# Mutating a nanobody against a DUF3024 domain-containing protein

The target was a DUF3024 domain-containing protein from Pseudomonadota: MKSRASIPDITSAQLWVVETAVKERFGAGVVEVQVADSDIRLDPADREMTSCPTLYWTDGIAHFVIFKVGDGLYRSQFFYSKREQYGTGRREYDDLAECVSLLLKMEADQRSVRAA

The starting nanobody, numbered sequentially along its chain, was: QVQLQESGGGLVQAGGSLRLSCTTSGFTDNDTPYSWFRQAPGEEREFVGRIDAGTGAIRYADSVKGRFTISRDNAKNTFYLQMNSLKTEDTAVYYCAATLPSFNLRYWGQGTQVTVSS

All structures and all changes in binding described here were computed, and none was checked by experiment.

1. The first mutation, P101L, replaced a proline in the nanobody's CDR3 loop that had no stable contact with the target. It was predicted to weaken binding greatly relative to the starting design, which remained the baseline. The mutant could not be placed reliably on the target. Contacts did not explain this, but proline restricts the backbone and may have helped shape the loop.

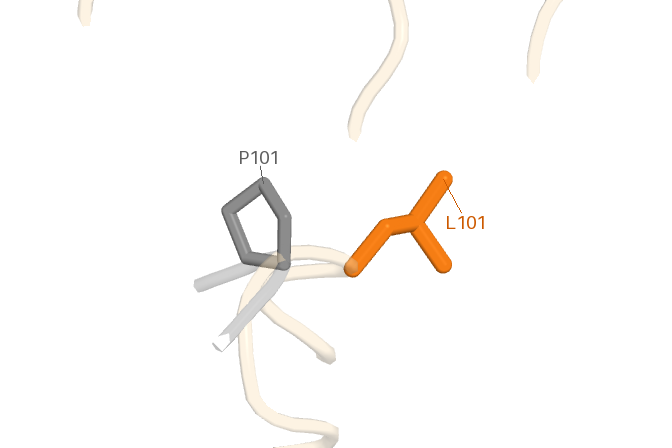
The P101L site, with the old side chain in gray and the new one in orange; target residues, blue in close-ups, are too distant to appear here. Throughout, dashed lines are the polar contacts of just the one model drawn; only those that persist from model to model count as bonds in the text.

2. L100W+F103N changed two hydrophobic CDR3 residues. L100 had rested against target Y56, while F103 had packed against target I40, V65, F67, Q77, F79 and Q85 and shared a backbone hydrogen bond with D39. Predicted affinity was far lower, and no dependable binding pose emerged. A small, polar asparagine probably suited that largely nonpolar patch poorly, although the bulky tryptophan could also have contributed.

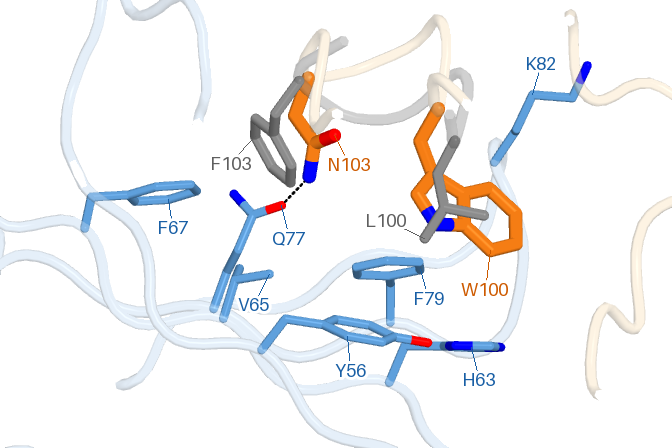
L100W+F103N, shown with target residues including Y56, V65, F67 and F79.

3. Next came S102E+L105I+R106E, all in CDR3. S102 had touched target F79 and hydrogen-bonded to Q85, and L105 had lain against target A36 and Y56. R106 had paired its backbone with that of target D37, formed a salt bridge with D39 and hydrogen-bonded to S51. The modelled interface deteriorated severely, leaving no trustworthy pose. Repulsion between E106 and the target's aspartates was a plausible cause, though the mutations were not tested separately.

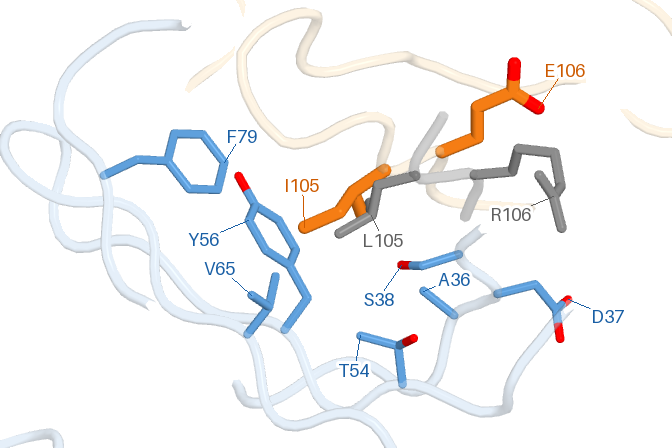
L105I and R106E laid onto the baseline pose, near target A36, D37, S38 and Y56.

4. S102L+F103L put leucines in place of the serine that bonded to target Q85 and the ring that packed around target F67 and F79. This mutant was predicted to bind much more weakly, and its position on the target was uncertain. The loss of either the hydroxyl or the broad aromatic surface might have been responsible.

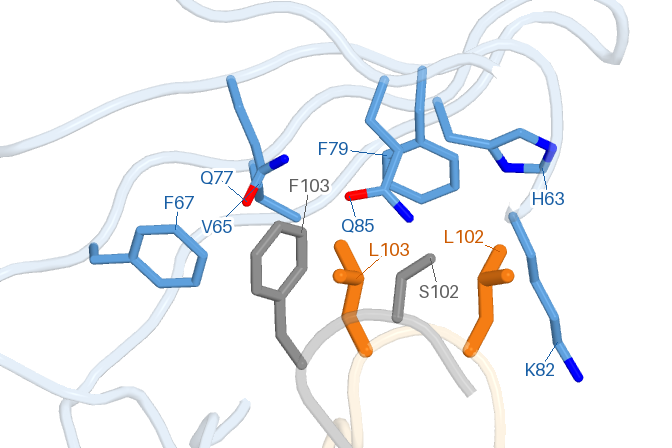
S102L+F103L beside target F67, Q77, F79, K82 and Q85.

5. F103L was then made alone, exchanging the ring that lay against target I40, V65, F67 and F79 for a smaller, branched side chain. It was predicted to diminish binding sharply, again without a reliable pose. In the starting loop, hydrophobic character alone was apparently not enough at this position, and the size or flatness of phenylalanine seemed to matter.

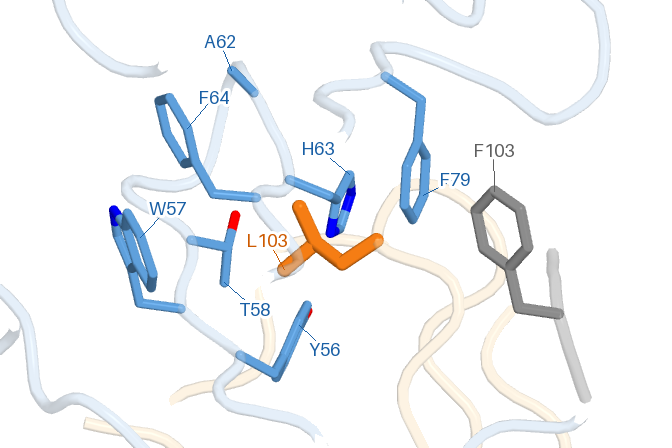
F103L superimposed on the baseline pose, with target residues including Y56, H63 and F79.

6. F103Y+N104Y added a hydroxyl to the ring beside target F67 and F79 and replaced the neighboring CDR3 asparagine, which had hydrogen-bonded to target D39. Predicted affinity was much lower, and no convincing complex was obtained. The hydroxyl may have been hard to bury, or Y104 may have been too large to preserve the asparagine's bond.

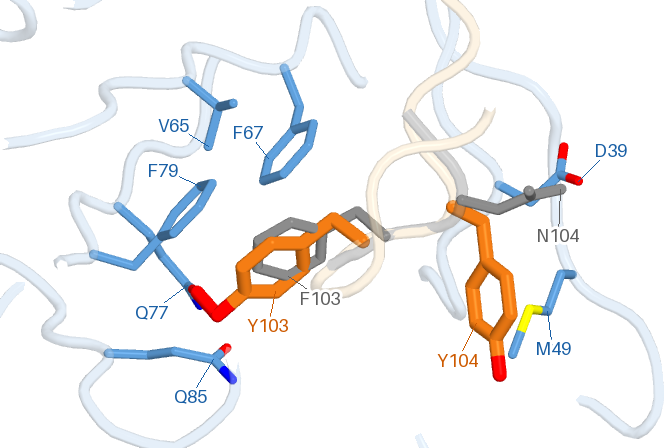
F103Y+N104Y among target D39, M49, F67, Q77 and F79.

7. I58T+S102L combined a mutation in CDR2, where I58 made no lasting target contact, with replacement of the serine next to target F79 and Q85. The pair was predicted to strengthen binding and became the baseline. L102 packed against both F79 and Q85 without the former hydrogen bond, T58 stayed out of the interface, and nanobody F103 lost its contact with target V65. Extra nonpolar surface against F79 was a reasonable explanation, although an indirect contribution from T58 could not be excluded.

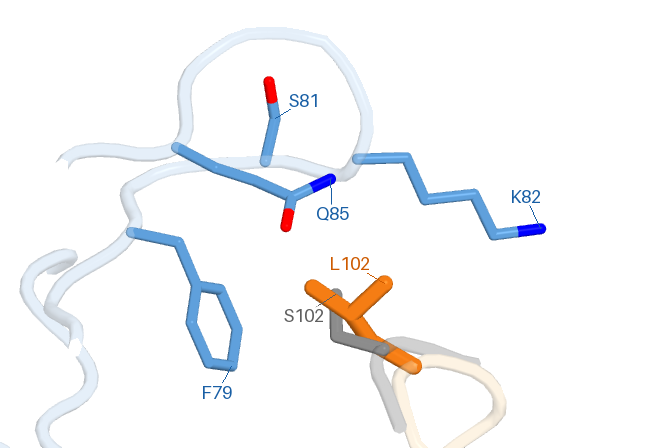
S102L with target F79, S81, K82 and Q85.

8. R106D reversed the charge of the arginine that lay along target D37, formed the salt bridge to D39 and bonded to S51. Compared with the new baseline, the modelled interface deteriorated drastically, and the nanobody had no well-defined placement. This single mutation isolated the importance of position 106. Aspartate probably both removed the salt bridge and brought a negative charge up to an already acidic strand.

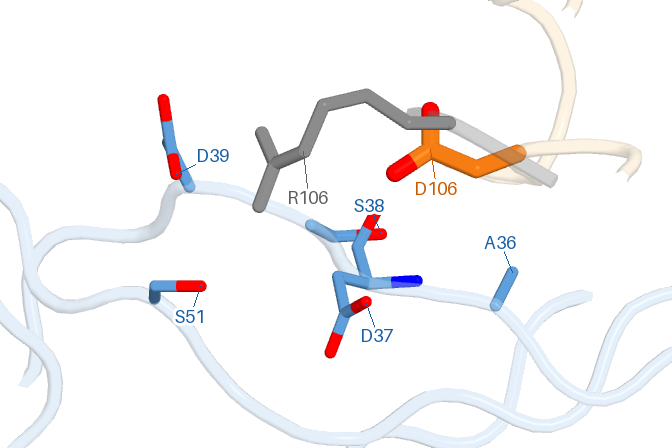
R106D laid onto the baseline pose, facing target D37, S38, D39 and S51.

9. T58I+L100R restored isoleucine at the noncontacting CDR2 position and substituted arginine for the leucine resting on target Y56. The mutant was predicted to bind more weakly. R100 only grazed Y56, and I58 still made no steady contact. Elsewhere, nanobody Q1 gained a hydrogen bond to target E32, and L105 reached target T54. These additions apparently did not offset the reduced packing on Y56 or some indirect cost of T58I.

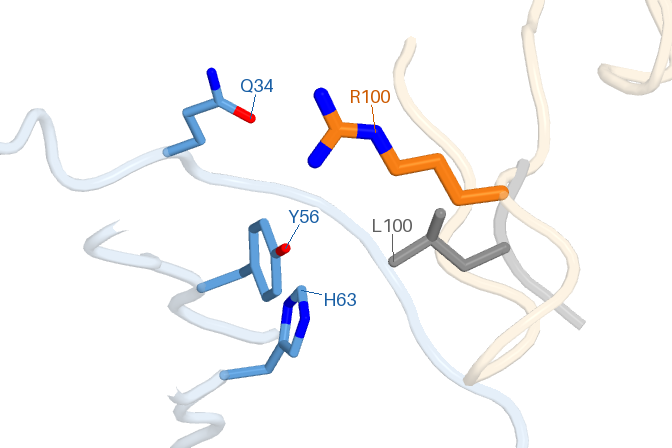
L100R near target Q34, Y56 and H63.

10. P101L was tried again, now in a baseline where the proline leaned against target K82. Predicted affinity was lower. Leucine also packed against K82, so the contacts offered no clear explanation. One possibility was that this version of the loop benefited from the stiffness of proline.

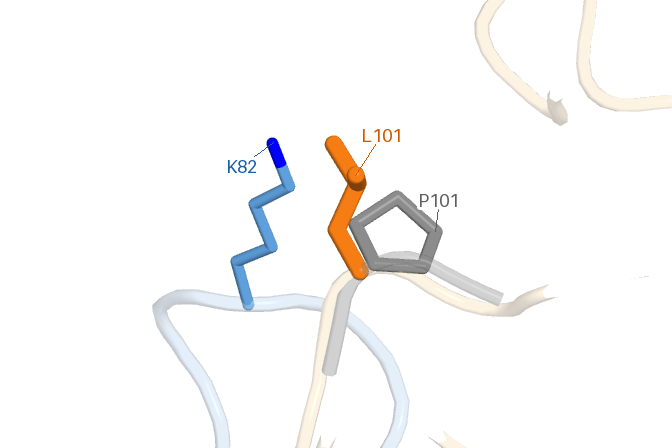
P101L next to target K82.

11. L102Y+F103L+N104S altered three consecutive CDR3 residues. L102 had touched target F79 and Q85, F103 had packed against target F67, Q77 and F79, and both N104 and the F103 backbone had hydrogen-bonded to target D39. The combination was predicted to weaken binding greatly and gave no credible pose. It may have disturbed nonpolar packing and polar anchoring together, but the effect could not be assigned to any one mutation.

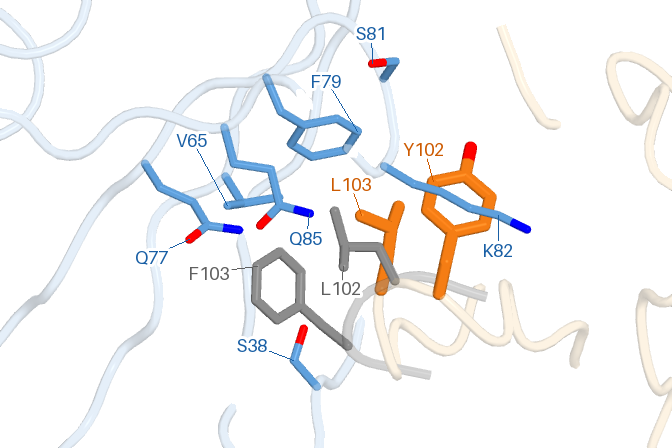
L102Y and F103L with target residues including Q77, F79, K82 and Q85.

12. L100R by itself replaced the leucine lying against target Y56 while leaving T58 in place. It was predicted to diminish binding. The arginine made only glancing contact with Y56, nanobody Q1 lost its hydrogen bond to the backbone of target E32, and P101 came away from target K82. In this pose, leucine seemed to provide useful packing that a flexible, charged side chain could not reproduce.

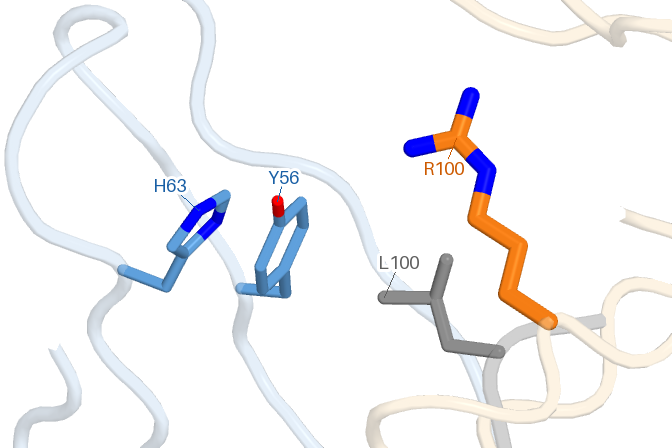
L100R beside target Y56 and H63.

13. F103W+Y107N enlarged the ring that contacted target F67, Q77 and F79 and removed a CDR3 tyrosine that covered target Q34, A36 and Y56. The modelled interface deteriorated. W103 kept the phenylalanine's contacts and also reached target I40 and V65, while L102 picked up target K82. N107 hydrogen-bonded to Q34 but lacked the tyrosine's packing. That loss may have outweighed anything tryptophan added, though the larger ring could have carried its own cost.

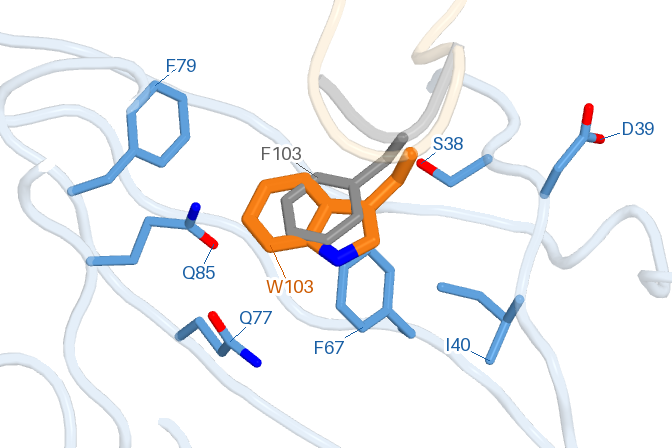
F103W surrounded by target D39, I40, F67, Q77 and F79.

14. P33A+P101L+F103L replaced a CDR1 proline with no stable target contact, the CDR3 proline beside target K82, and the phenylalanine on target F67, Q77 and F79. Together they were predicted to boost binding, and this mutant became the baseline. The pose shifted. L103 touched only F79 and gave up the backbone bond to target D39, while N104 gained hydrogen bonds to target S38 and the D39 backbone, along with packing on S38. Neither A33 nor L101 made steady contact. Nanobody L100 left target Y56, L102 left F79, and Q1 lost its bond to the E32 backbone. P101L and F103L had each lowered predicted affinity alone, so their effects appeared to depend on context. Removing the prolines may have let the loops settle into an arrangement that suited leucine at 103.

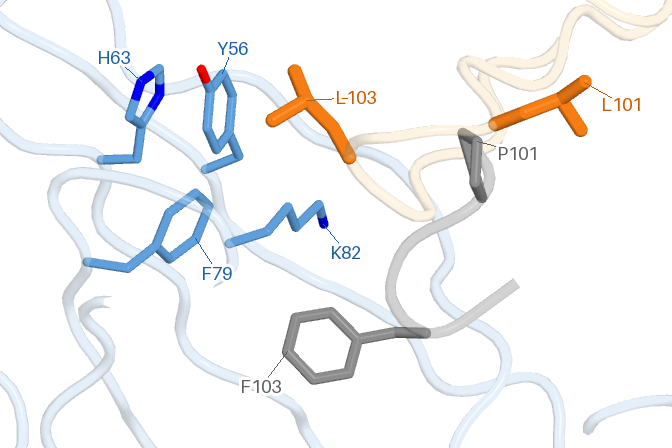
P101L and F103L, with the previous nanobody laid onto the mutant's pose, near target Y56, H63, F79 and K82.

15. R106S+Y107W shortened the arginine that still engaged target D37, D39 and S51, and enlarged the tyrosine that now hydrogen-bonded to target Q34 and packed against Q34 and A36. The mutant was predicted to bind far more weakly, with no reliable pose. Loss of the salt bridge would fit the earlier results at 106, although tryptophan might also have fitted poorly at 107.

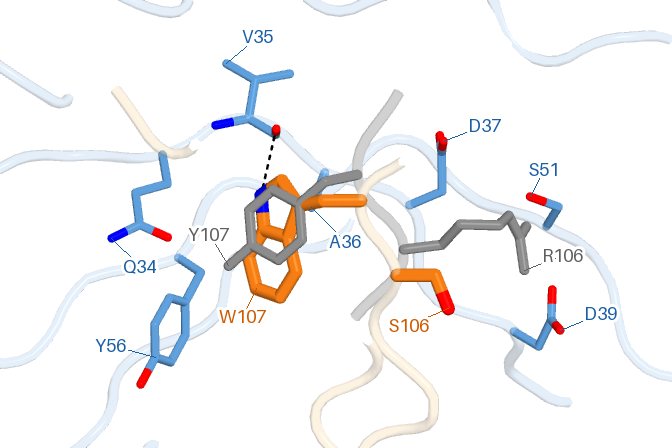
R106S+Y107W along target Q34, A36, D37, D39 and S51.

16. L100R was made once more, this time with L100 having no steady target contact. Predicted affinity was higher, and the mutation was carried into the baseline. R100 merely brushed target Q34 and Y56, while L103 gained packing against Y56. The shifted pose probably left no leucine contact to sacrifice, so a polar side chain at the rim could be accommodated. The arginine's own contacts were too light to explain the gain, which may have come through L103.

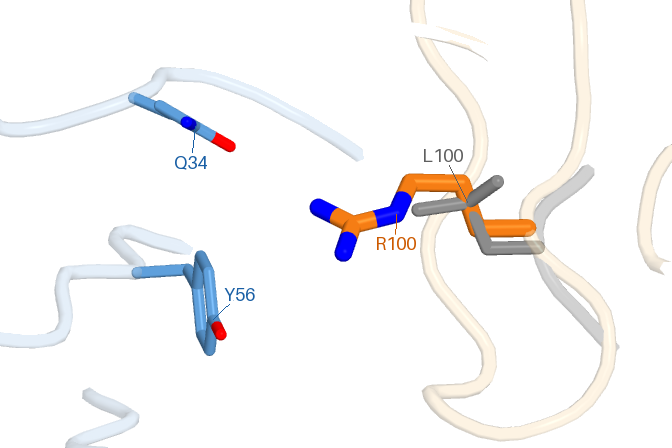
L100R with target Q34 and Y56.

17. L103F+Y107G restored phenylalanine where leucine touched target Y56 and F79, and removed the side chain that bonded to target Q34 and covered A36. It was predicted to weaken binding severely, and no dependable pose remained. Glycine would have lost the tyrosine's contacts and loosened the backbone, while phenylalanine may no longer have fitted the shifted interface. Either could have accounted for the result.

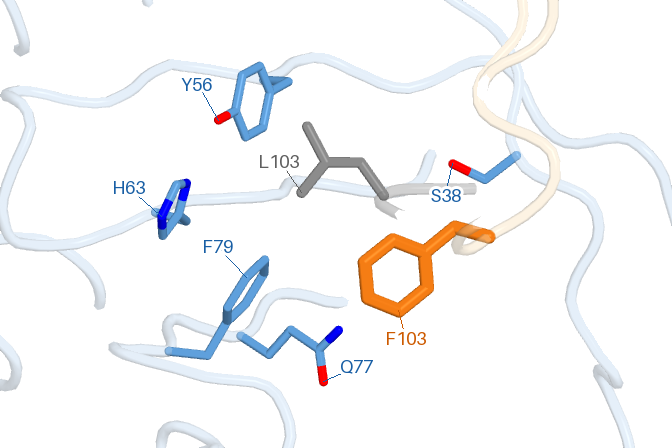
L103F laid onto the baseline pose, among target S38, Y56, H63, Q77 and F79.

The best design was mutant 16, which carried P33A+I58T+L100R+P101L+S102L+F103L. It had a confidently modelled interface and was predicted to bind far more tightly than the starting nanobody. Its sequence was: QVQLQESGGGLVQAGGSLRLSCTTSGFTDNDTAYSWFRQAPGEEREFVGRIDAGTGATRYADSVKGRFTISRDNAKNTFYLQMNSLKTEDTAVYYCAATRLLLNLRYWGQGTQVTVSS

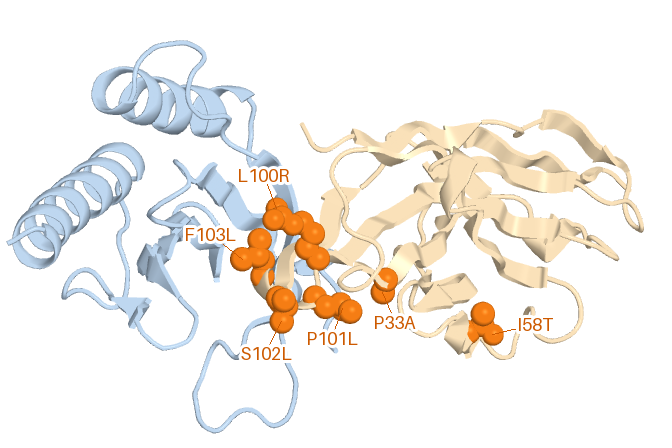
The whole final complex, with the target in pale blue, the nanobody in pale orange and the side chains that differ from the start as orange spheres.

The predictions favored a binder that laid residues 103 to 108 along the target strand from Q34 to D39 and against nearby Y56 and F79. The polar part of this surface called for a long, positive side chain at 106, where arginine paired with the backbone of target D37, formed a salt bridge with D39 and bonded to S51. Hydrogen-bonding residues flanked it, with N104 engaging target S38 and D39 and framework W108 engaging D37. The nonpolar part suited leucine at 103, against target Y56 and F79, and at 105, against A36 and Y56. Tyrosine at 107 supplied both packing and a hydrogen bond to target Q34. Support for 104, 105 and 107 came from contacts and combined mutations, and W108 was never varied.

The predictions argued against an acidic residue at 106, and every mutant that replaced N104, L105, R106 or Y107 ranked below its baseline. Preferences at 100, 101 and 103 depended on the pose. The earlier arrangement favored L100, P101 and F103, whereas the shifted one, reached with A33, T58 and L102 present, accommodated L101 and L103 and favored R100. Those residues were favored as a set, so the practice to avoid was moving any one of them into another loop context and expecting the same result.